User: The target is a MIP18 family-like domain-containing protein, or one domain of it: MVTVDEVTRELEKVVDPEIGLPITEMHLVDEIDIKEDGILFIRYHLTAPFCPPIFAEDIGMNIRQLTSKLDGVKKVTVILHGHALANEINQRVNPDYTPPPSP

The starting design is a 93-residue minibinder: SLGRFERRVNAVLERIKAAARGDKDAENAYNVLRALARQKIRKLKAAGGLDKKVLQDYAKDLGKASYLMDYAPQLRGLFEELQRVVEREAAAQ

Co-folded model of the target and the binder:
């Protein structure tokens, strides 16, 4: 079964393109939820709510790609929160993402 | 000395932490500035002292982080103080 330490080591490879530091050292990773069936949920935020969407998407894609390669991981869902375009970015990062209802 | 520099940097960061308490954007800014300081202090220790290139890179990377003050304006004075500590040390080497 994949461990939080294994996931964290992969997340340390994900670098914020603005500052150039691992997102883990910047405390941008808010939740790592590992299910027994190898389903992984990762929630993150950015340093500011209006960071360029391309950077936000790049971080999310890198999280998913790196953690998906871990032995025992079957699916990874990566959720950005606190960004103005979070739903759009989450749809691009996660092929089967269903955003919560708007109003 | 490196130890004295580290203590000065950490002293400013503790004041930033206190000023950021209870404000999510300011706490994010503190976390970034602390992470940057830890990275640069590790590099200075690995270099065996107050390496001028590492200090110049620290000053440059603090400049890249200045946009955080748009979201945490209460930290501007302390952020500028942190910049001065690093810039003065870089100039001294």
């Amino acid at each position: 079964m994949v461990t939080v330490d294994e996931v964290t080591r992969e997340l340390e490879k994900v670098v914020d393109p603005e500052i150039g530091l691992p997102i883990t050292e910047m405390h941008l990773v808010d939740e790592i939820d590992i299910k027994e069936d190898g389903i992984l949920f990762i929630r993150y935020h950015l340093t500011a709510p209006f960071c360029p969407p391309i950077f936000a998407e790049d971080i999310g894609m890198n999280i998913r790609q790196l953690t998906s390669k871990l032995d025992g991981v079957k699916k990874v869902t990566v959720i950005l929160h606190g960004h103005a375009l979070a739903n759009e970015i989450n749809q691009r990062v996660n092929p089967d993402y269903t955003p919560p209802p708007s109003p | 000395s490196l130890g004295r520099f580290e203590r000065r940097v950490n002293a400013v960061l503790e004041r930033i932490k206190a000023a950021a308490r209870g404000d999510k954007d300011a706490e994010n800014a503190y976390n970034v500035l602390r992470a940057l300081a830890r990275q640069k202090i590790r590099k200075l220790k690995a270099a065996g002292g107050l390496d001028k290139k590492v200090l110049q890179d620290y000053a440059k990377d603090l400049g890249k982080a200045s946009y955080l003050m748009d979201y945490a304006p209460q930290l501007r004075g302390l952020f500028e103080e942190l910049q001065r500590v690093v810039e003065r040390e870089a100039a001294a080497q």

Where do they meet?

Advisor: The binder's second and third helices lie against a site made mostly of loops. Helix 2 covers the target's hydrophobic Ile19, Leu21 and Met26 and reaches its His27 and His45, while binder Arg42 forms a salt bridge with target Glu25. Helix 3 meets target Glu18, Thr47, Ala48 and Pro49. All structures and outcomes here are computed rather than measured, with each change judged at the predicted interface.

User: What does threonine in place of the binder's Asn28 do?

Advisor: Asn28 hydrogen-bonds to target His45. The change scores above the start and becomes the baseline, the design that further changes build on. Threonine keeps that bond, and both it and binder Tyr67 now rest against target Thr47. Its branched side chain probably helps by offering a hydroxyl and a methyl together.

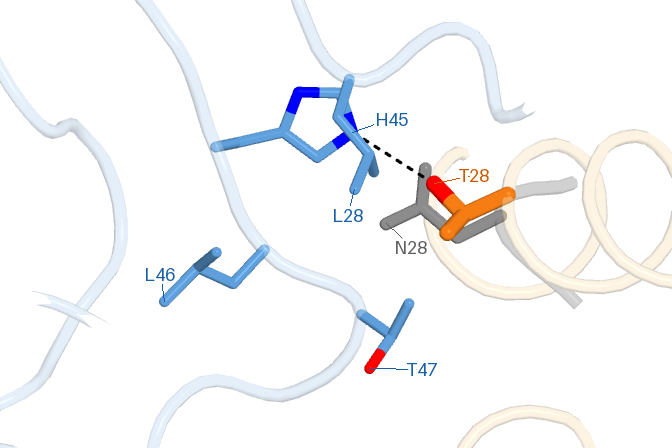
Threonine (orange) in place of Asn28 (gray), with target residues including His45 and Thr47 in blue. The close-ups each come from a single predicted structure, whose polar contacts are dashed; only those that persist from model to model count as bonds in the text.

User: And phenylalanine in place of Tyr67?

Advisor: Binder Tyr67 lies against target Thr47 and hydrogen-bonds to it. Predicted binding is greatly reduced, so tyrosine stays. No reliable binding arrangement emerges, but phenylalanine lacks only the hydroxyl, which suggests that the hydrogen bond matters.

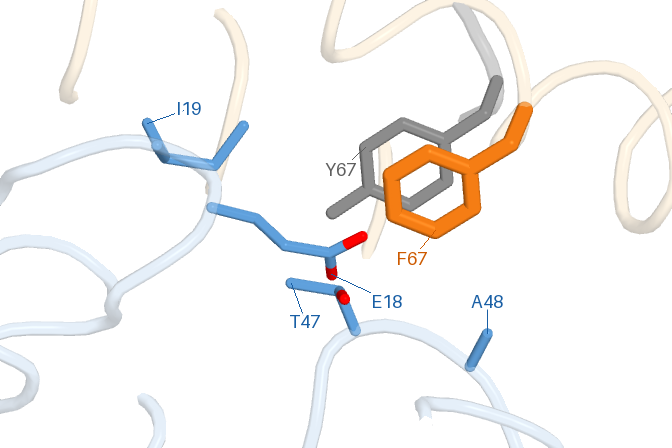
Phenylalanine in place of Tyr67, near target Glu18, Ile19, Thr47 and Ala48.

User: What about arginine in place of Leu36, together with phenylalanine in place of Tyr67?

Advisor: Binder Leu36 touches target Leu21, and Tyr67 bonds to target Thr47. The pair scores far below the baseline and is dropped. Its placement is uncertain. A charge beside Leu21 may be unfavorable, but the phenylalanine alone could account for the result.

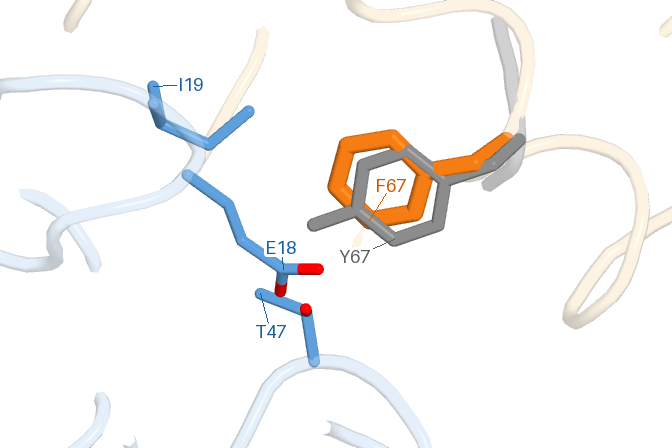
Phenylalanine in place of Tyr67, overlaid on the earlier pose beside target Glu18, Ile19 and Thr47.

User: How does leucine in place of Tyr71 fare?

Advisor: Tyr71, on binder helix 3, leans on target Ala48 and Pro49. This change is expected to hurt badly and is not kept. The prediction settles on no clear pose; leucine may lack the reach and flat face that let an aromatic ring cover proline.

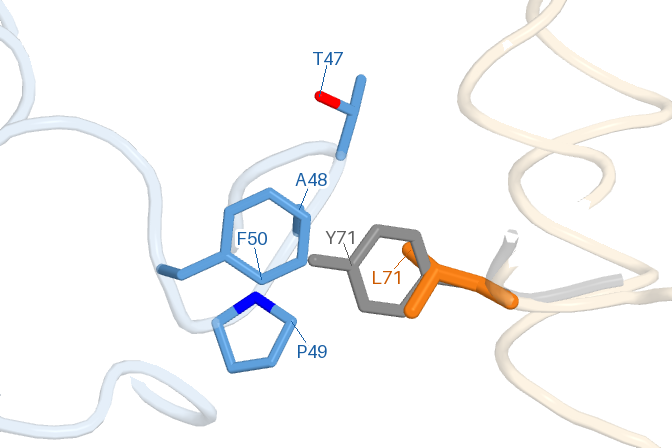
Leucine in place of Tyr71, by the target loop from Thr47 to Phe50.

User: Suppose it is phenylalanine in place of Tyr71, with methionine in place of Leu36?

Advisor: Tyr71 covers target Ala48 and Pro49, while Leu36 meets target Leu21. The variant is expected to be a much weaker binder, so both originals remain. Its contacts cannot be trusted. Either the missing hydroxyl or methionine's flexibility could be responsible, and this step cannot separate them.

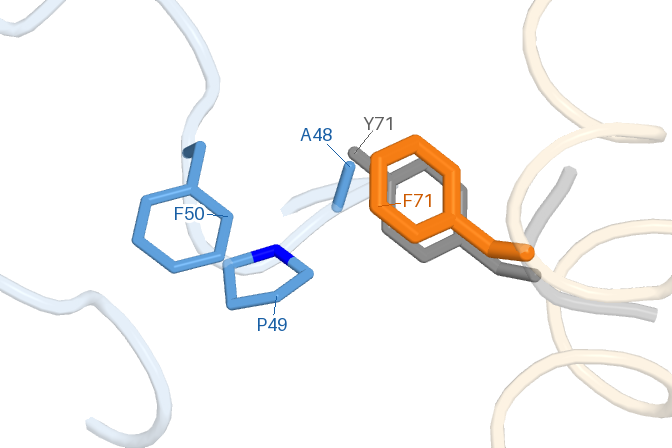
Phenylalanine in place of Tyr71, with target Ala48, Pro49 and Phe50.

User: What happens with alanine in place of Gln39?

Advisor: Gln39, on binder helix 2, sits against target Leu21. Alanine scores far below the baseline and is discarded. The complex is too uncertain to inspect, though a methyl group plausibly falls short of Leu21.

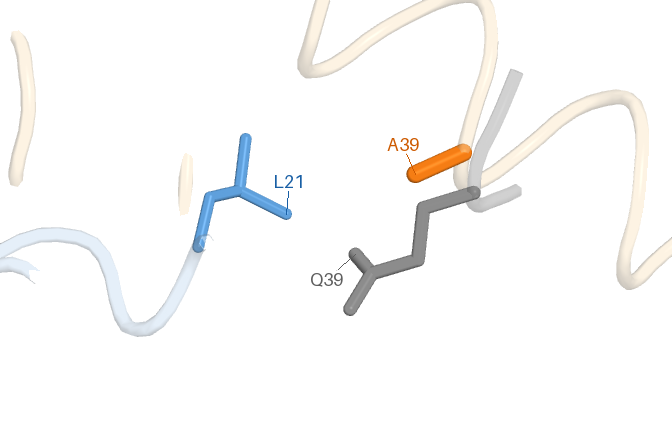
Alanine in place of Gln39, beside target Leu21.

User: And asparagine in place of Ala35?

Advisor: Binder Ala35 nestles against target Glu25. Predicted binding is sharply reduced, and alanine stays. There is no dependable pose, but the helix may pass too close to the target here to fit a larger, polar side chain.

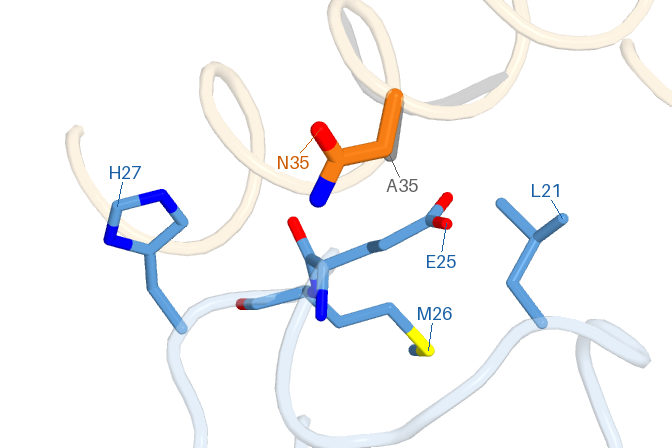
Asparagine in place of Ala35, overlaid on the earlier pose with target Leu21, Glu25, Met26 and His27.

User: What does serine in place of Thr28 do?

Advisor: Binder Thr28 bonds to target His45 and touches target Thr47. Serine is expected to hurt greatly, so threonine is retained. The binder's position becomes unclear. Both serine and the original asparagine can form hydrogen bonds, so threonine's advantage probably lies in its methyl group and branched shape.

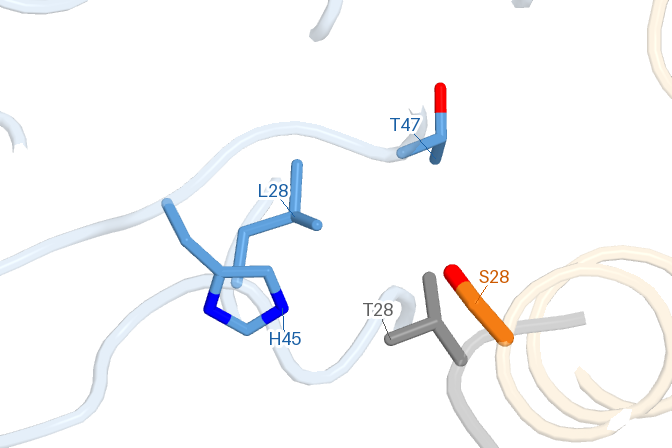
Serine in place of Thr28, among target Leu28, His45 and Thr47.

User: How about leucine in place of Gln39?

Advisor: Gln39's partner is again target Leu21. This step scores far below the baseline, which stands. No convincing complex is predicted, and the contacts do not explain why, since leucine would seem to suit a hydrophobic neighbor. Glutamine's length or polar tip may supply something that alanine and leucine both lack.

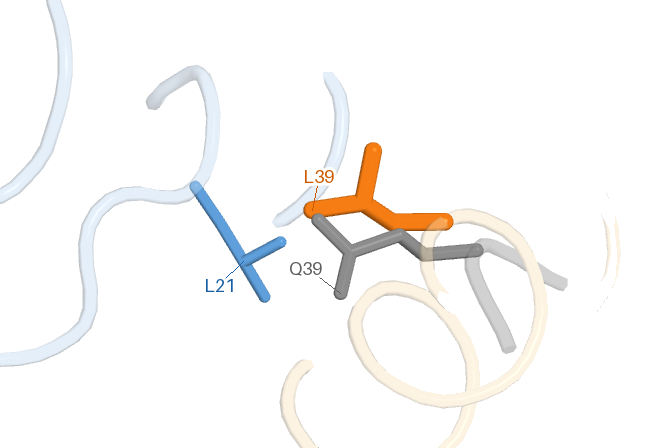
Leucine in place of Gln39, next to target Leu21.

User: What about alanine in place of both Leu44 and Gly63?

Advisor: Neither Leu44, on binder helix 2, nor Gly63, on helix 3, touches the target consistently. Predicted binding is improved, and both changes enter the baseline. The alanines make no lasting target contact either, so the interface offers no explanation. Replacing glycine may steady the helix, but neither change can be credited alone.

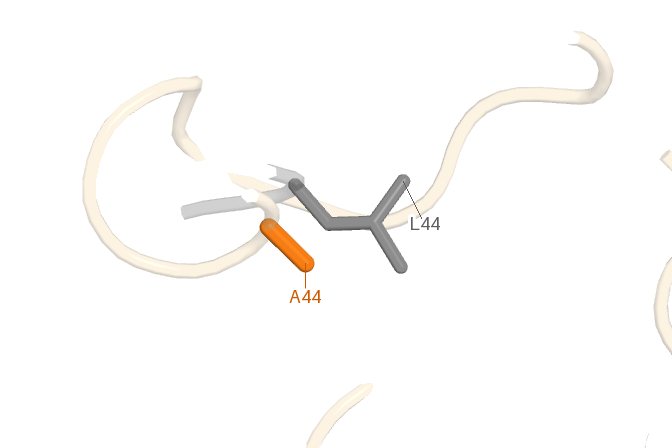
Alanine in place of Leu44, with no target residue close enough to show.

User: And histidine in place of Asn31?

Advisor: Binder Asn31 lies against target His27. Predicted binding is essentially unchanged, so the baseline keeps asparagine. Histidine holds that contact and adds a hydrogen bond to His27, which may gain little over bonding to water.

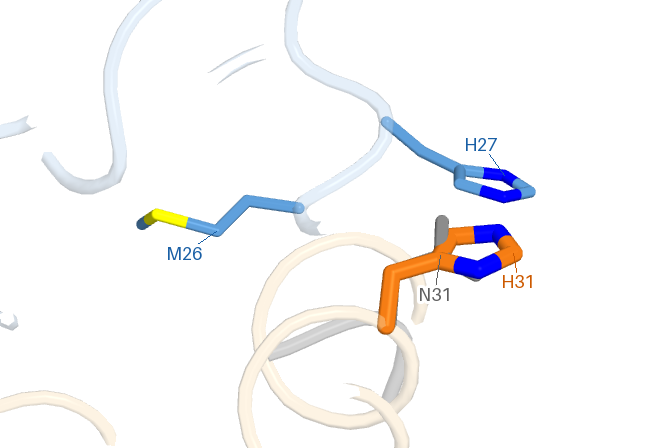
Histidine in place of Asn31, near target Met26 and His27.

User: What happens with arginine in place of Tyr67?

Advisor: In this baseline, Tyr67 touches target Ile19 and Thr47 and hydrogen-bonds to the latter. The variant is expected to be a far weaker binder and is set aside. Arginine trades those contacts for a salt bridge with target Glu18, which apparently cannot replace the ring and its hydroxyl.

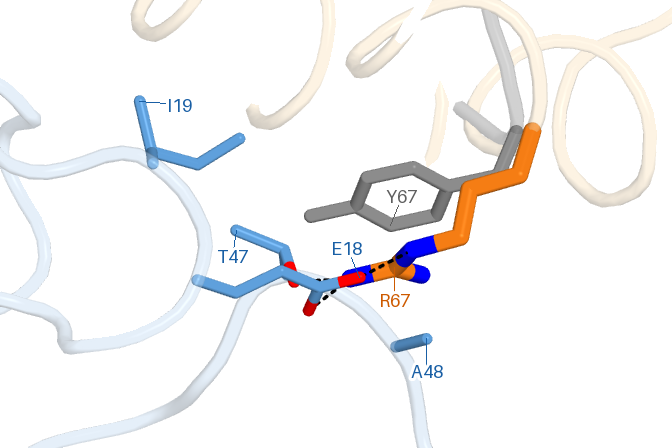
Arginine in place of Tyr67, with target Glu18, Ile19, Thr47 and Ala48.

User: How about arginine in place of Gln56, plus phenylalanine in place of Tyr67?

Advisor: Binder Gln56 has no regular target partner, whereas Tyr67 engages target Ile19 and Thr47. The pair scores below the baseline and is not adopted. Arg56 finds no partner either. Phe67 still touches both target residues but loses the hydrogen bond, and binder Thr28 slips off target Thr47. This again suggests a role for the hydroxyl, although Arg56 may also affect the result.

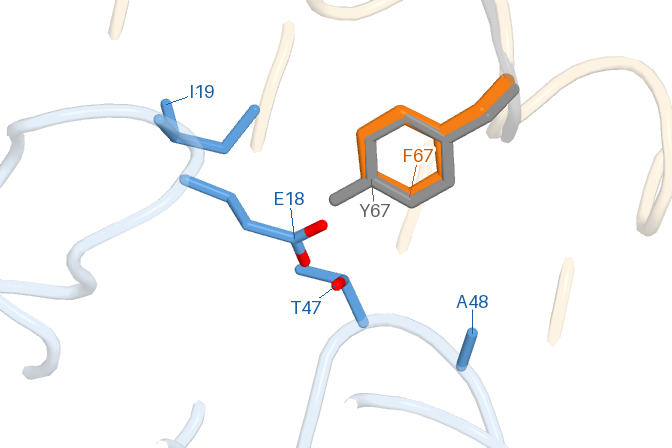
Phenylalanine in place of Tyr67, shown with target Glu18, Ile19, Thr47 and Ala48.

User: What about glycine in place of Ala37, with isoleucine in place of Leu68?

Advisor: Binder Ala37 makes no sustained target contact, and Leu68 touches target Thr47. Together the changes are expected to help, and both join the baseline. Gly37 stays out of the interface, while Ile68 still meets Thr47. Isoleucine's branching may fit better, but the contacts are the same and neither change is tested alone.

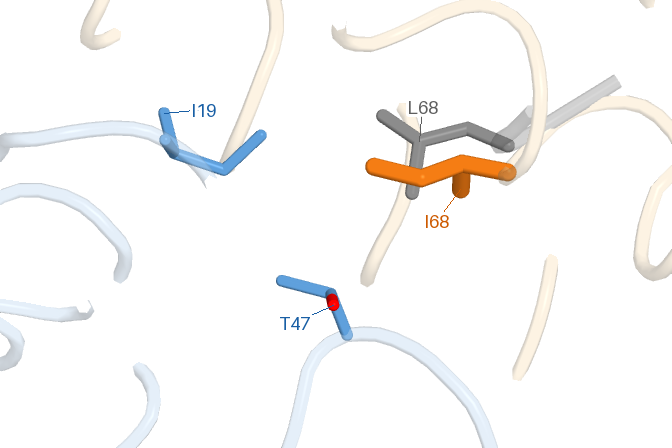
Isoleucine in place of Leu68, near target Ile19 and Thr47.

User: And glutamine in place of Val32, with tyrosine in place of Leu36?

Advisor: Val32 covers target Ile19 and Met26, and Leu36 covers target Ile19 and Leu21. Predicted binding is greatly reduced, leaving the baseline as it is. The binder cannot be placed reliably. A polar amide on this hydrophobic patch, a bulky ring, or both may be the cause.

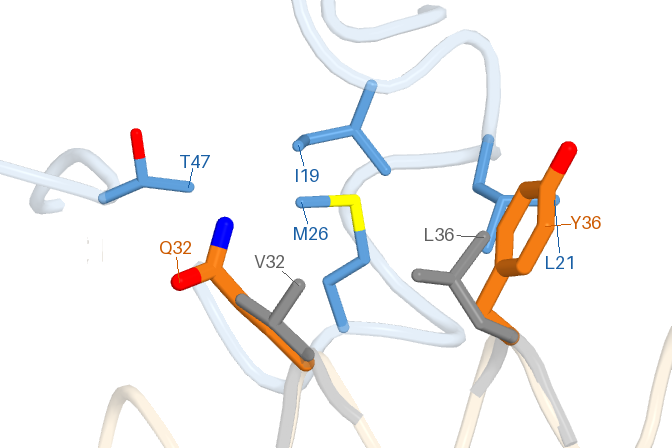
Glutamine in place of Val32 and tyrosine in place of Leu36, overlaid on the earlier pose with target Ile19, Leu21, Met26 and Thr47.

User: What does asparagine in place of Asp25 do?

Advisor: Asp25, on binder helix 2, has no stable contact with the target. The change scores above the baseline and is kept. Asn25 only grazes target Pro49, while binder Val32 now also reaches target Thr47. Removing the negative charge may let the helix settle closer to this loop.

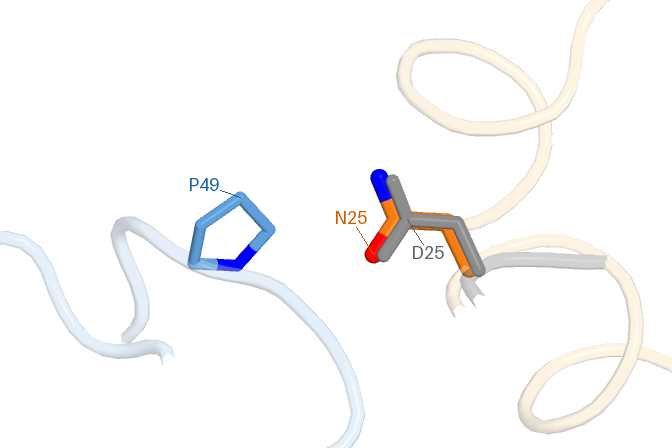
Asparagine in place of Asp25, beside target Pro49.

User: Which design comes out best overall?

Advisor: The one carrying Asn25, Thr28, Gly37, Ala44, Ala63 and Ile68, which scores far above the start and has a confidently predicted interface: SLGRFERRVNAVLERIKAAARGDKNAETAYNVLRALGRQKIRKAKAAGGLDKKVLQDYAKDLAKASYIMDYAPQLRGLFEELQRVVEREAAAQ

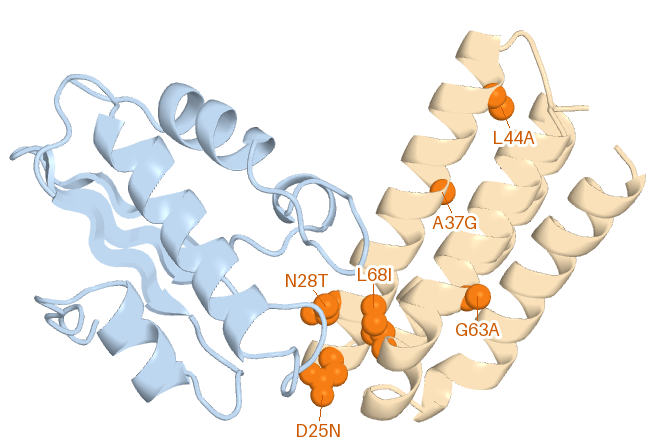
The whole final complex, with the target pale blue, the binder pale orange and side chains that differ from the start as orange spheres.

User: So what does this target want from a binder?

Advisor: The predictions favor close packing around target Thr47, supported by hydrogen bonds. On the binder, that means threonine at 28, bonding to target His45, tyrosine at 67, bonding to Thr47, and a branched hydrophobic residue at 68. Tyrosine at 71 extends the cover over target Ala48, Pro49 and Phe50.

Along binder helix 2, they favor aliphatic Val32 and Leu36 over the target's Ile19, Leu21 and Met26 patch, though these positions are only varied in paired changes. A small residue suits position 35, and glutamine suits 39. Either asparagine or histidine at 31 can meet target His27, while Arg42 pairs with target Glu25 but is never varied.

The predictions argue against removing Tyr67's hydroxyl or trading its ring for a salt bridge, trimming Thr28 to serine, enlarging Ala35 to asparagine, and putting shorter aliphatic side chains at 39 or 71.